Client: The target is holo-[acyl-carrier-protein] synthase from Clostridiaceae.

Target sequence: MMILGSGVDIIEIERVAKTFSTRKKKERVFTSKEIERIGELNKASLAGCFAAKEACSKALGTGIRGISFVEMEVLKDELGKPYFNMELLSPHLKRVYGDKKMAVHLSLSHDKERAIAMVIIEEV

Starting binder sequence: SQEEEFKVLSSIAEFYLKNKSDADAVLEAHDIMILFNSGASVEELKKELKKAEKAAKARKAAAQ

Predicted complex (target, then binder):
Amino acid sequence: MMILGSGVDIIEIERVAKTFSTRKKKERVFTSKEIERIGELNKASLAGCFAAKEACSKALGTGIRGISFVEMEVLKDELGKPYFNMELLSPHLKRVYGDKKMAVHLSLSHDKERAIAMVIIEEV
Amino acid sequence: SQEEEFKVLSSIAEFYLKNKSDADAVLEAHDIMILFNSGASVEELKKELKKAEKAAKARKAAAQ
């Protein structure tokens, strides 16, 4: 097992809600699937999703230059656990780390005021 | 609770950030994050984090 990259982001929920106050603003960063899943009233989930994209960017070490935010699409499994859409993310993992078998782990949480995301990329 | 879950994930992330140059600490943080994602209780996560913090402190002391 080898950790290839990692990133952490913590952000204020209200700041994210203000920045992405309209559908048009959301579409610059979030996919239609993410917007539909989160809805207009779930500010904490919006902040968590944004924090996940920021943490993933840090884990890849390229920031926003090497990947678009919509390519770090956050999905949820049947248990509600978040994960990245690997169809969109895998080309960037290959570009940064080479042709390796990789897993990407995502942890999200929030309290009343803040959301946190932690991302770990490992060779499996 | 939600607040306790947030606090413990924040503590795991803080441990990782403070210890990024210690490869063993990075692996310890990874393992605790996997436990978090697997649904481990807040109490279990705190226990594992304390073990990781103690180990990292001991390694730092031994290196000096």

Consultant: Every structure and binding outcome here comes from prediction rather than measurement.

Client: What does F6Q+H30N do to the binder?

Consultant: It is predicted to be strongly deleterious. In the parent sequence, F6 on helix 1 lies against target S109, H110, D111, R114, A115 and I116, a loop and its flanking strands. H30 on helix 2 touches target M1, I3 and I120 and hydrogen-bonds to E122. With amides replacing both rings, the variant has no reliable placement, and the two effects cannot be separated.

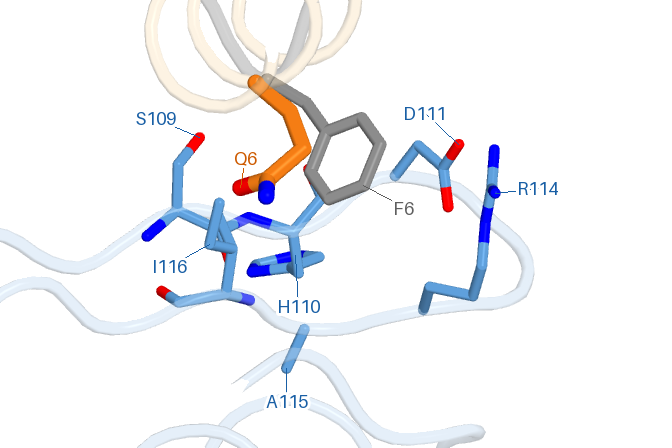
F6Q overlaid on the parent's pose, with the old side chain gray, the new one orange, and target residues including S109, H110 and I116 blue. Dashes in these pictures mark polar contacts in a single prediction; the discussion ignores those that don't recur across predictions.

Client: And F6S alone?

Consultant: This variant is predicted to bind far more weakly, and its position on the target is uncertain. Serine is small and polar, so it probably leaves bare much of the surface that the phenyl ring covers.

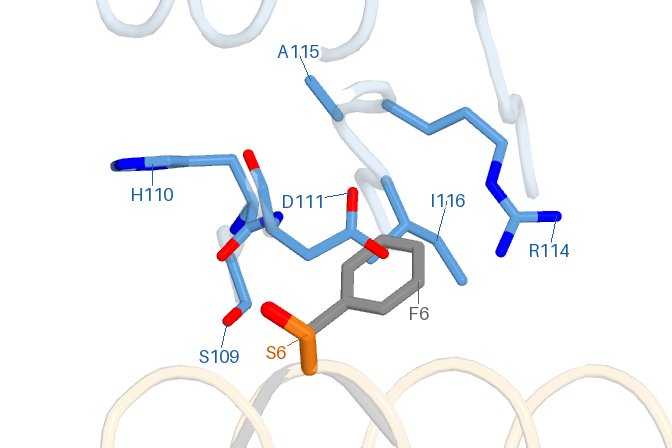
F6S overlaid on the parent's pose, near target S109, H110, R114 and I116.

Client: What about L17R, further along helix 1?

Consultant: It is predicted to be deleterious. Binder L17 rests against target V8, whereas arginine finds no lasting partner. A charged side chain seems a poor match for this nonpolar spot on the strand.

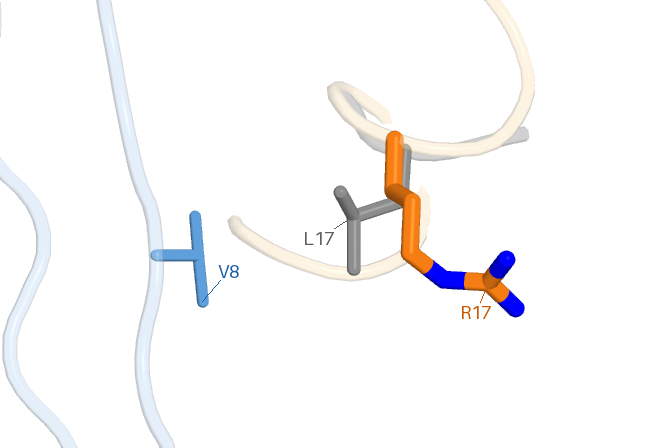
L17R beside target V8.

Client: How does F6V+L27I fare?

Consultant: Predicted binding is much weaker. In the parent sequence, L27 on helix 2 touches target I3, but the variant's contacts cannot be assigned with confidence. Both mutations stay hydrophobic. Valine may be too short to replace the ring, though the isoleucine could also contribute.

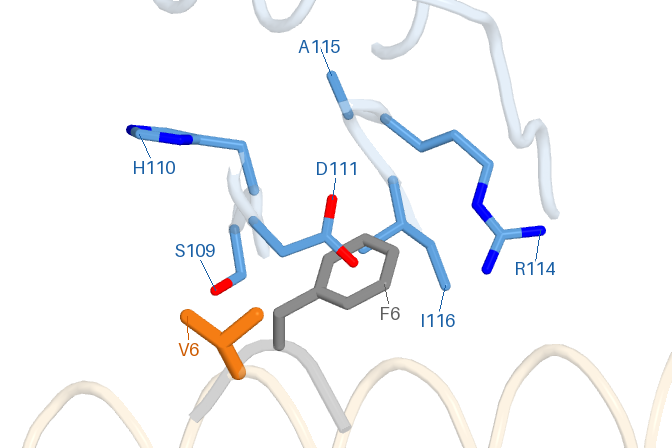
F6V among target S109, H110, A115 and I116.

Client: What happens with F6K?

Consultant: That is predicted to be strongly deleterious, with no dependable bound arrangement. Lysine has length, but it is flexible and charged, and presumably cannot supply the broad face that binder F6 presents to target R114 and I116.

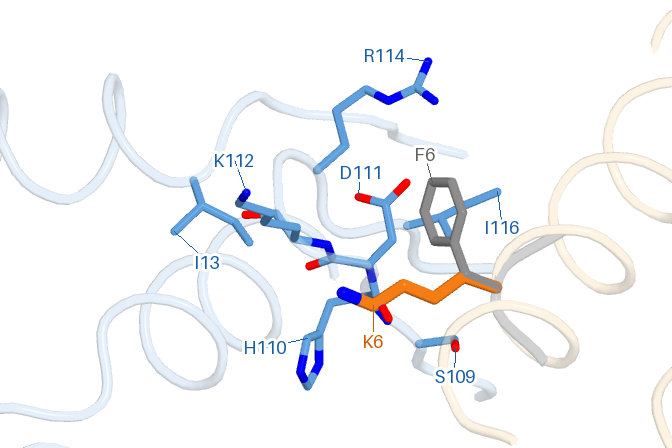
F6K overlaid on the parent's pose, with target I13, D111, K112, R114 and I116.

Client: And N37H, on helix 2?

Consultant: It is predicted to bind more weakly. Binder N37 hydrogen-bonds to target S107 and the backbone of L106, while its own backbone bonds to target K81. Histidine can also form hydrogen bonds, but its ring may not fit the same geometry. The variant's pose is too uncertain to confirm that.

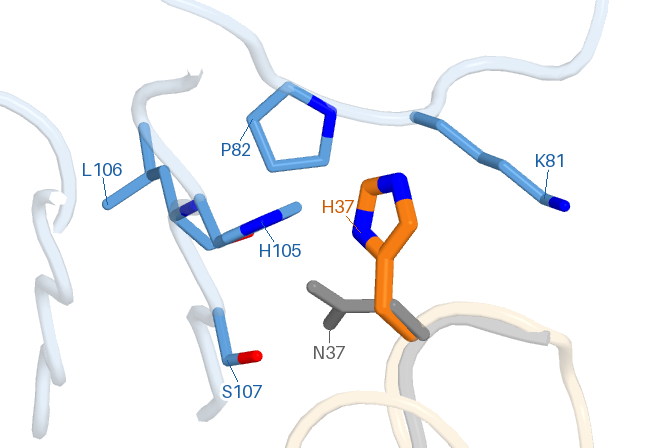
N37H near target K81, L106 and S107.

Client: What comes of E5K+N37D?

Consultant: The pair is predicted to be deleterious. On helix 1, E5 hydrogen-bonds to target S109, which lysine only grazes. Binder D37 keeps the bond to target S107 and touches K81, but the bonds to K81 and the L106 backbone are gone. Aspartate lacks asparagine's hydrogen-bond donor, which could explain the loss at L106. Either mutation may carry the cost.

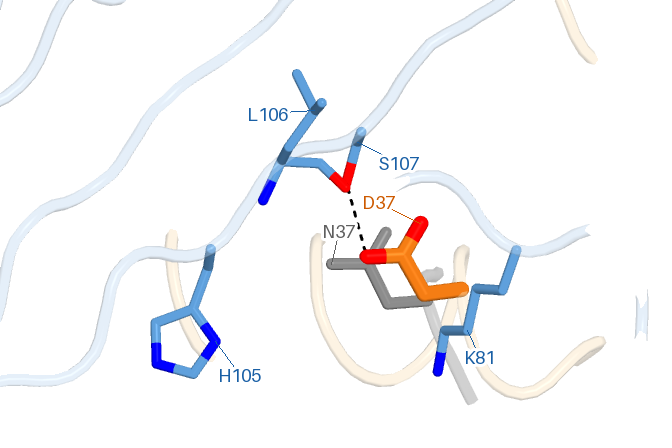
N37D with target K81, H105, L106 and S107.

Client: How about N37L?

Consultant: Much weaker binding is predicted, and no trustworthy pose emerges. Leucine is close to asparagine in size, but its side chain cannot hydrogen-bond to target L106 or S107. The milder losses with the histidine and aspartate variants suggest that polarity matters here.

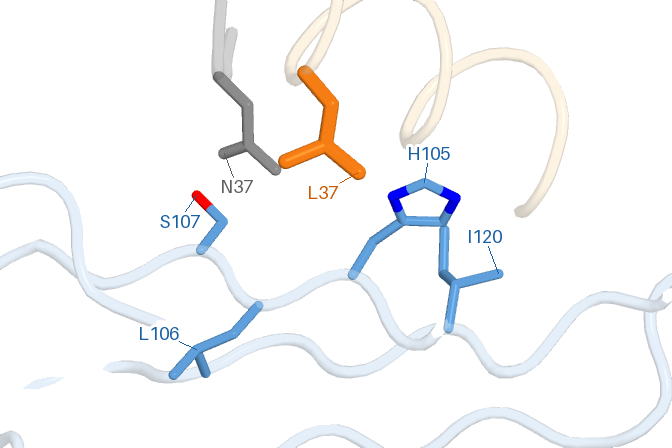
N37L beside target H105, L106, S107 and I120.

Client: What does M33R+I34L give?

Consultant: It is predicted to be highly deleterious. In the parent sequence, M33 on helix 2 spans two target strands, touching H105, L106, S107, M118, V119 and I120, while binder I34 meets only H105. The variant cannot be placed reliably. Burying arginine's charge is a plausible cause, although I34L is not tested separately.

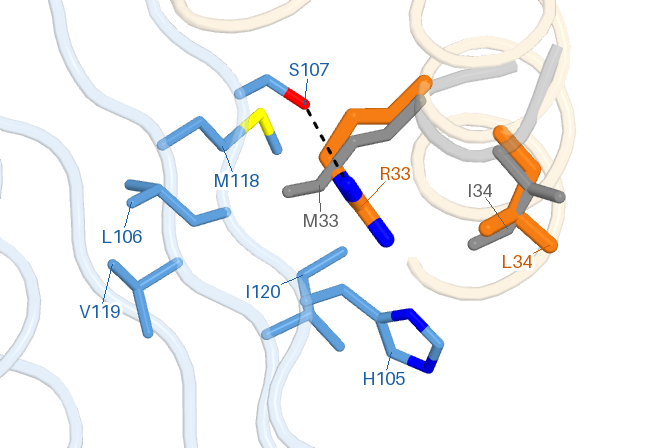
M33R+I34L with target H105, S107, M118 and I120.

Client: And V26L+S38A?

Consultant: This variant is predicted to bind more tightly, and it becomes the parent sequence. Both positions are on helix 2. V26 sits against target I3, which leucine only brushes, and binder residue 38 skims target K81 as either serine or alanine. These contacts do not explain the gain. Both new residues generally favor helices more than the old ones, so a steadier helix is one possibility.

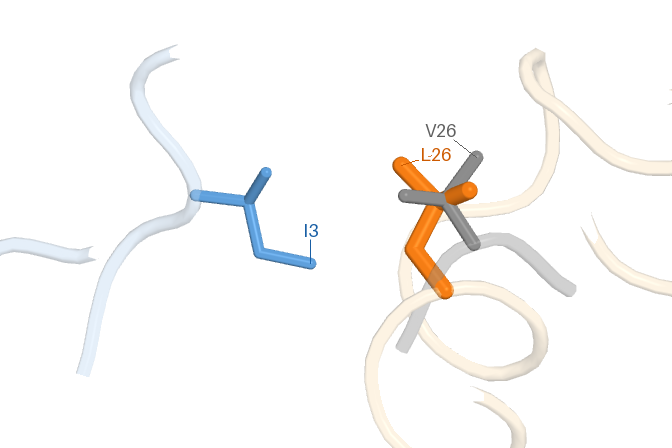
V26L next to target I3.

Client: What about E3K, near the start of helix 1?

Consultant: It is predicted to be strongly deleterious. Binder E3 lies near target D111, another negative charge, so reversing it might look attractive. Yet lysine forms no persistent target contact, and the contacts leave this large loss unexplained.

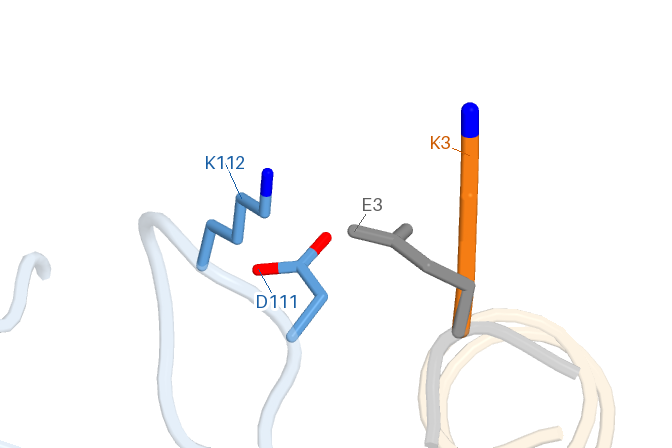
E3K near target D111 and K112.

Client: How does M33F compare?

Consultant: It is predicted to bind far more weakly, with no convincing placement. Methionine can bend to fit among target H105, M118 and I120. Phenylalanine is also hydrophobic, but broad and rigid, which suggests that this site selects for shape as well.

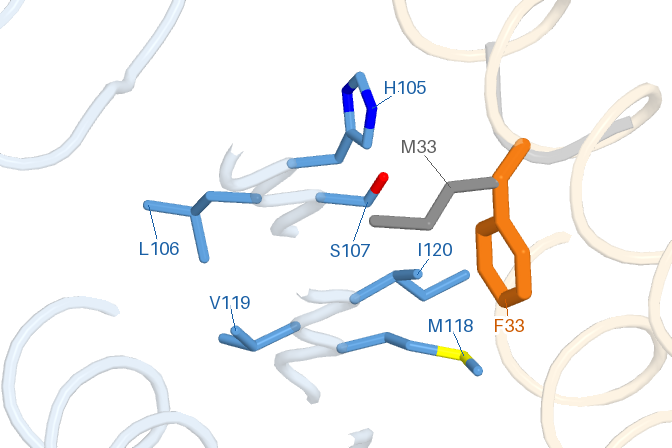
M33F among target H105, L106, M118 and I120.

Client: And E3D+M33R?

Consultant: The combination is predicted to be strongly deleterious, and its bound position is unresolved. E3D shortens the acidic side chain near target D111, while M33R brings charge to the patch around target M118 and I120. Both variants containing M33R fare badly, which casts suspicion on it without isolating it.

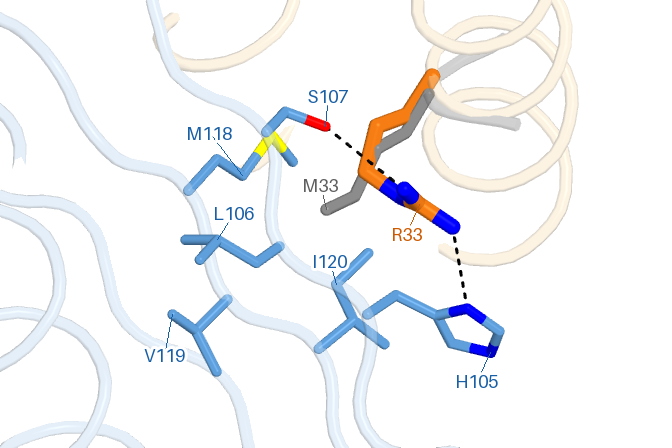
M33R with target H105, S107, M118 and I120.

Client: What is the result for F6Q+H30F?

Consultant: Predicted binding is far weaker, with no reliable pose. The binder gives up its ring at position 6, and phenylalanine at 30 cannot keep histidine's hydrogen bond to target E122. The other F6 variants suggest that losing the ring could suffice, so this says little about H30F itself.

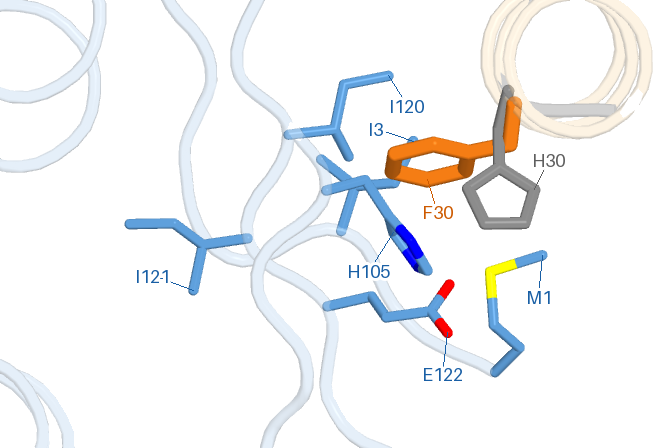
H30F overlaid on the parent's pose, near target M1, I120 and E122.

Client: What about H30R?

Consultant: It is predicted to be strongly beneficial and joins the parent sequence. Histidine's hydrogen bond to target E122 becomes a salt bridge. Arginine still lies against target I120 and now touches H105 instead of M1. Its long stem can cover nonpolar surface while its positive tip reaches the acid, which probably accounts for the gain. Nearby, binder L26 settles against target I3, and binder L27 loses a contact with target M1.

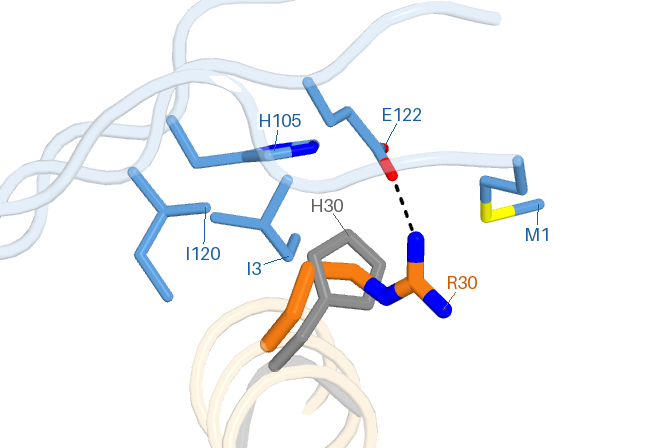
H30R with target M1, H105, I120 and E122.

Client: And I12K, on helix 1?

Consultant: This variant is predicted to bind much more weakly. Lysine keeps isoleucine's contact with target M118 and adds a hydrogen bond to target S107, but binder F6 loses its backbone bond to target S109. The new bond probably fails to repay the cost of moving a charge out of water and beside a nonpolar patch.

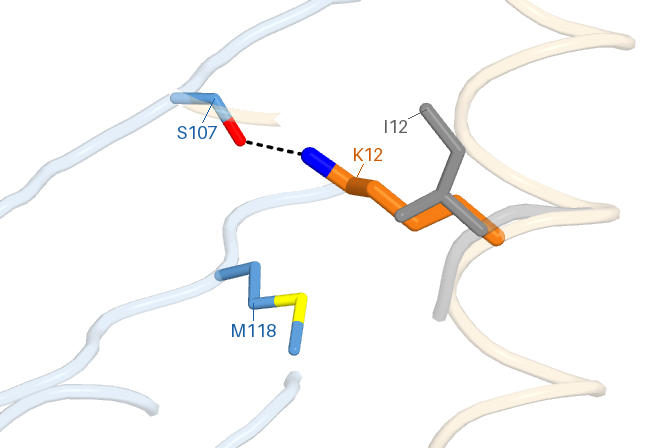
I12K beside target S107 and M118.

Client: How does F6N do?

Consultant: It is predicted to be deleterious. Asparagine stays against target S109, H110 and D111, adding hydrogen bonds to D111 and the H110 backbone, but no longer reaches R114, A115 or I116. Binder M33 also loses touch with target L106. The polar bonds may partly offset the missing ring, though the larger losses with serine and lysine come from a different parent sequence.

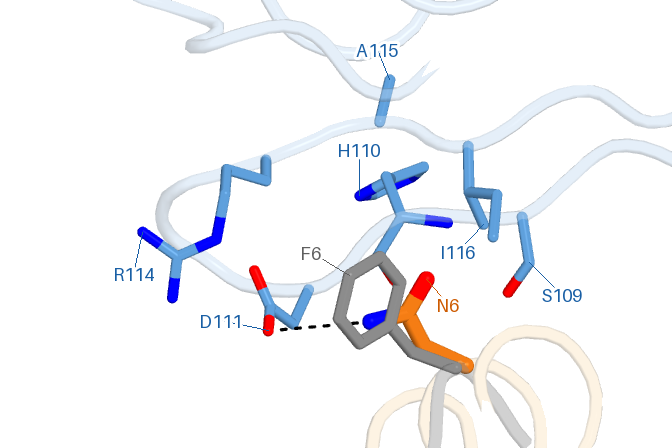
F6N among target S109, H110, D111 and I116.

Client: What does A29T do on helix 2?

Consultant: It is predicted to be beneficial and is carried forward. Alanine scarcely reaches target M118 and I120, whereas threonine rests against I120. On helix 1, L9 and A13 gain contact with target M118, and Y16 with target G7. The slightly larger side chain may fill a gap and help both helices seat.

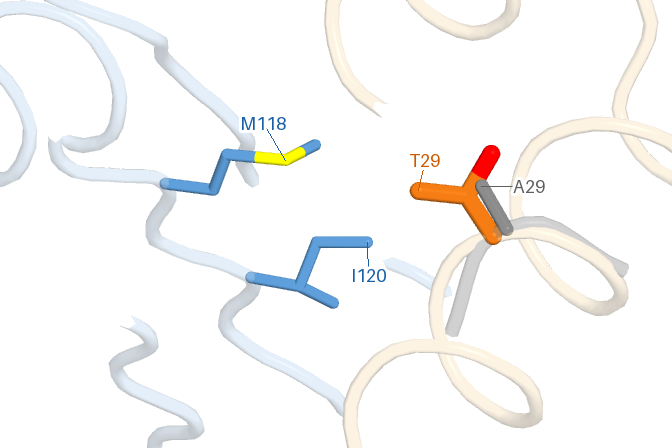
A29T next to target M118 and I120.

Client: And E5R+L27V?

Consultant: It is predicted to be neutral, so the parent sequence stays. Arginine gives up E5's hydrogen bond to target S109 for a glancing contact, and binder residue 27 shifts from target I3 to M1. Both positions may be tolerant, or their effects may cancel.

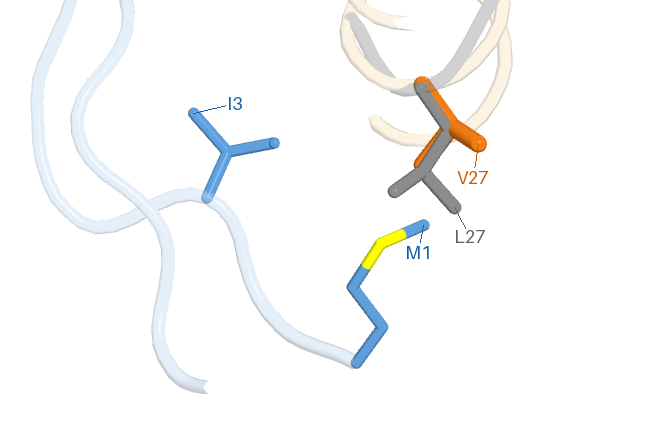
L27V near target M1 and I3.

Client: Which variant ranks best overall?

Consultant: The one carrying V26L+A29T+H30R+S38A. It is predicted to bind far more tightly than the starting binder, with a confidently modelled interface.

Its sequence is: SQEEEFKVLSSIAEFYLKNKSDADALLETRDIMILFNAGASVEELKKELKKAEKAAKARKAAAQ

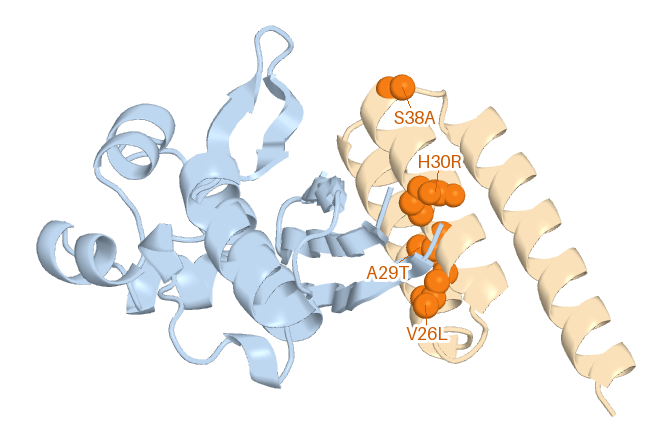
The whole final complex, with the target pale blue, the binder pale orange, and side chains that differ from the start as orange spheres.

Client: So what does this target want from a binder?

Consultant: The predictions favor two helices covering the target's strands with closely fitted nonpolar side chains. On helix 1, that means phenylalanine at 6 beside target H110 and I116, isoleucine at 12 against target M118, and leucine rather than arginine at 17. Binder L9, A13 and Y16 add contacts, though no variant tests them.

On helix 2, they favor flexible methionine at 33, threonine at 29 against target I120, arginine at 30 paired with target E122, and asparagine at 37 bonding to target L106 and S107. Binder L26 and A38 are supported only as a pair, while positions 5 and 27 may allow some variation.

The predictions argue against smaller or polar replacements for F6, lysine at 3, 6 or 12, phenylalanine and probably arginine at 33, and loss of the amide at 37. An added hydrogen bond does not by itself improve predicted binding, and added charge looks most useful where it reaches an opposite charge while preserving the surrounding packing.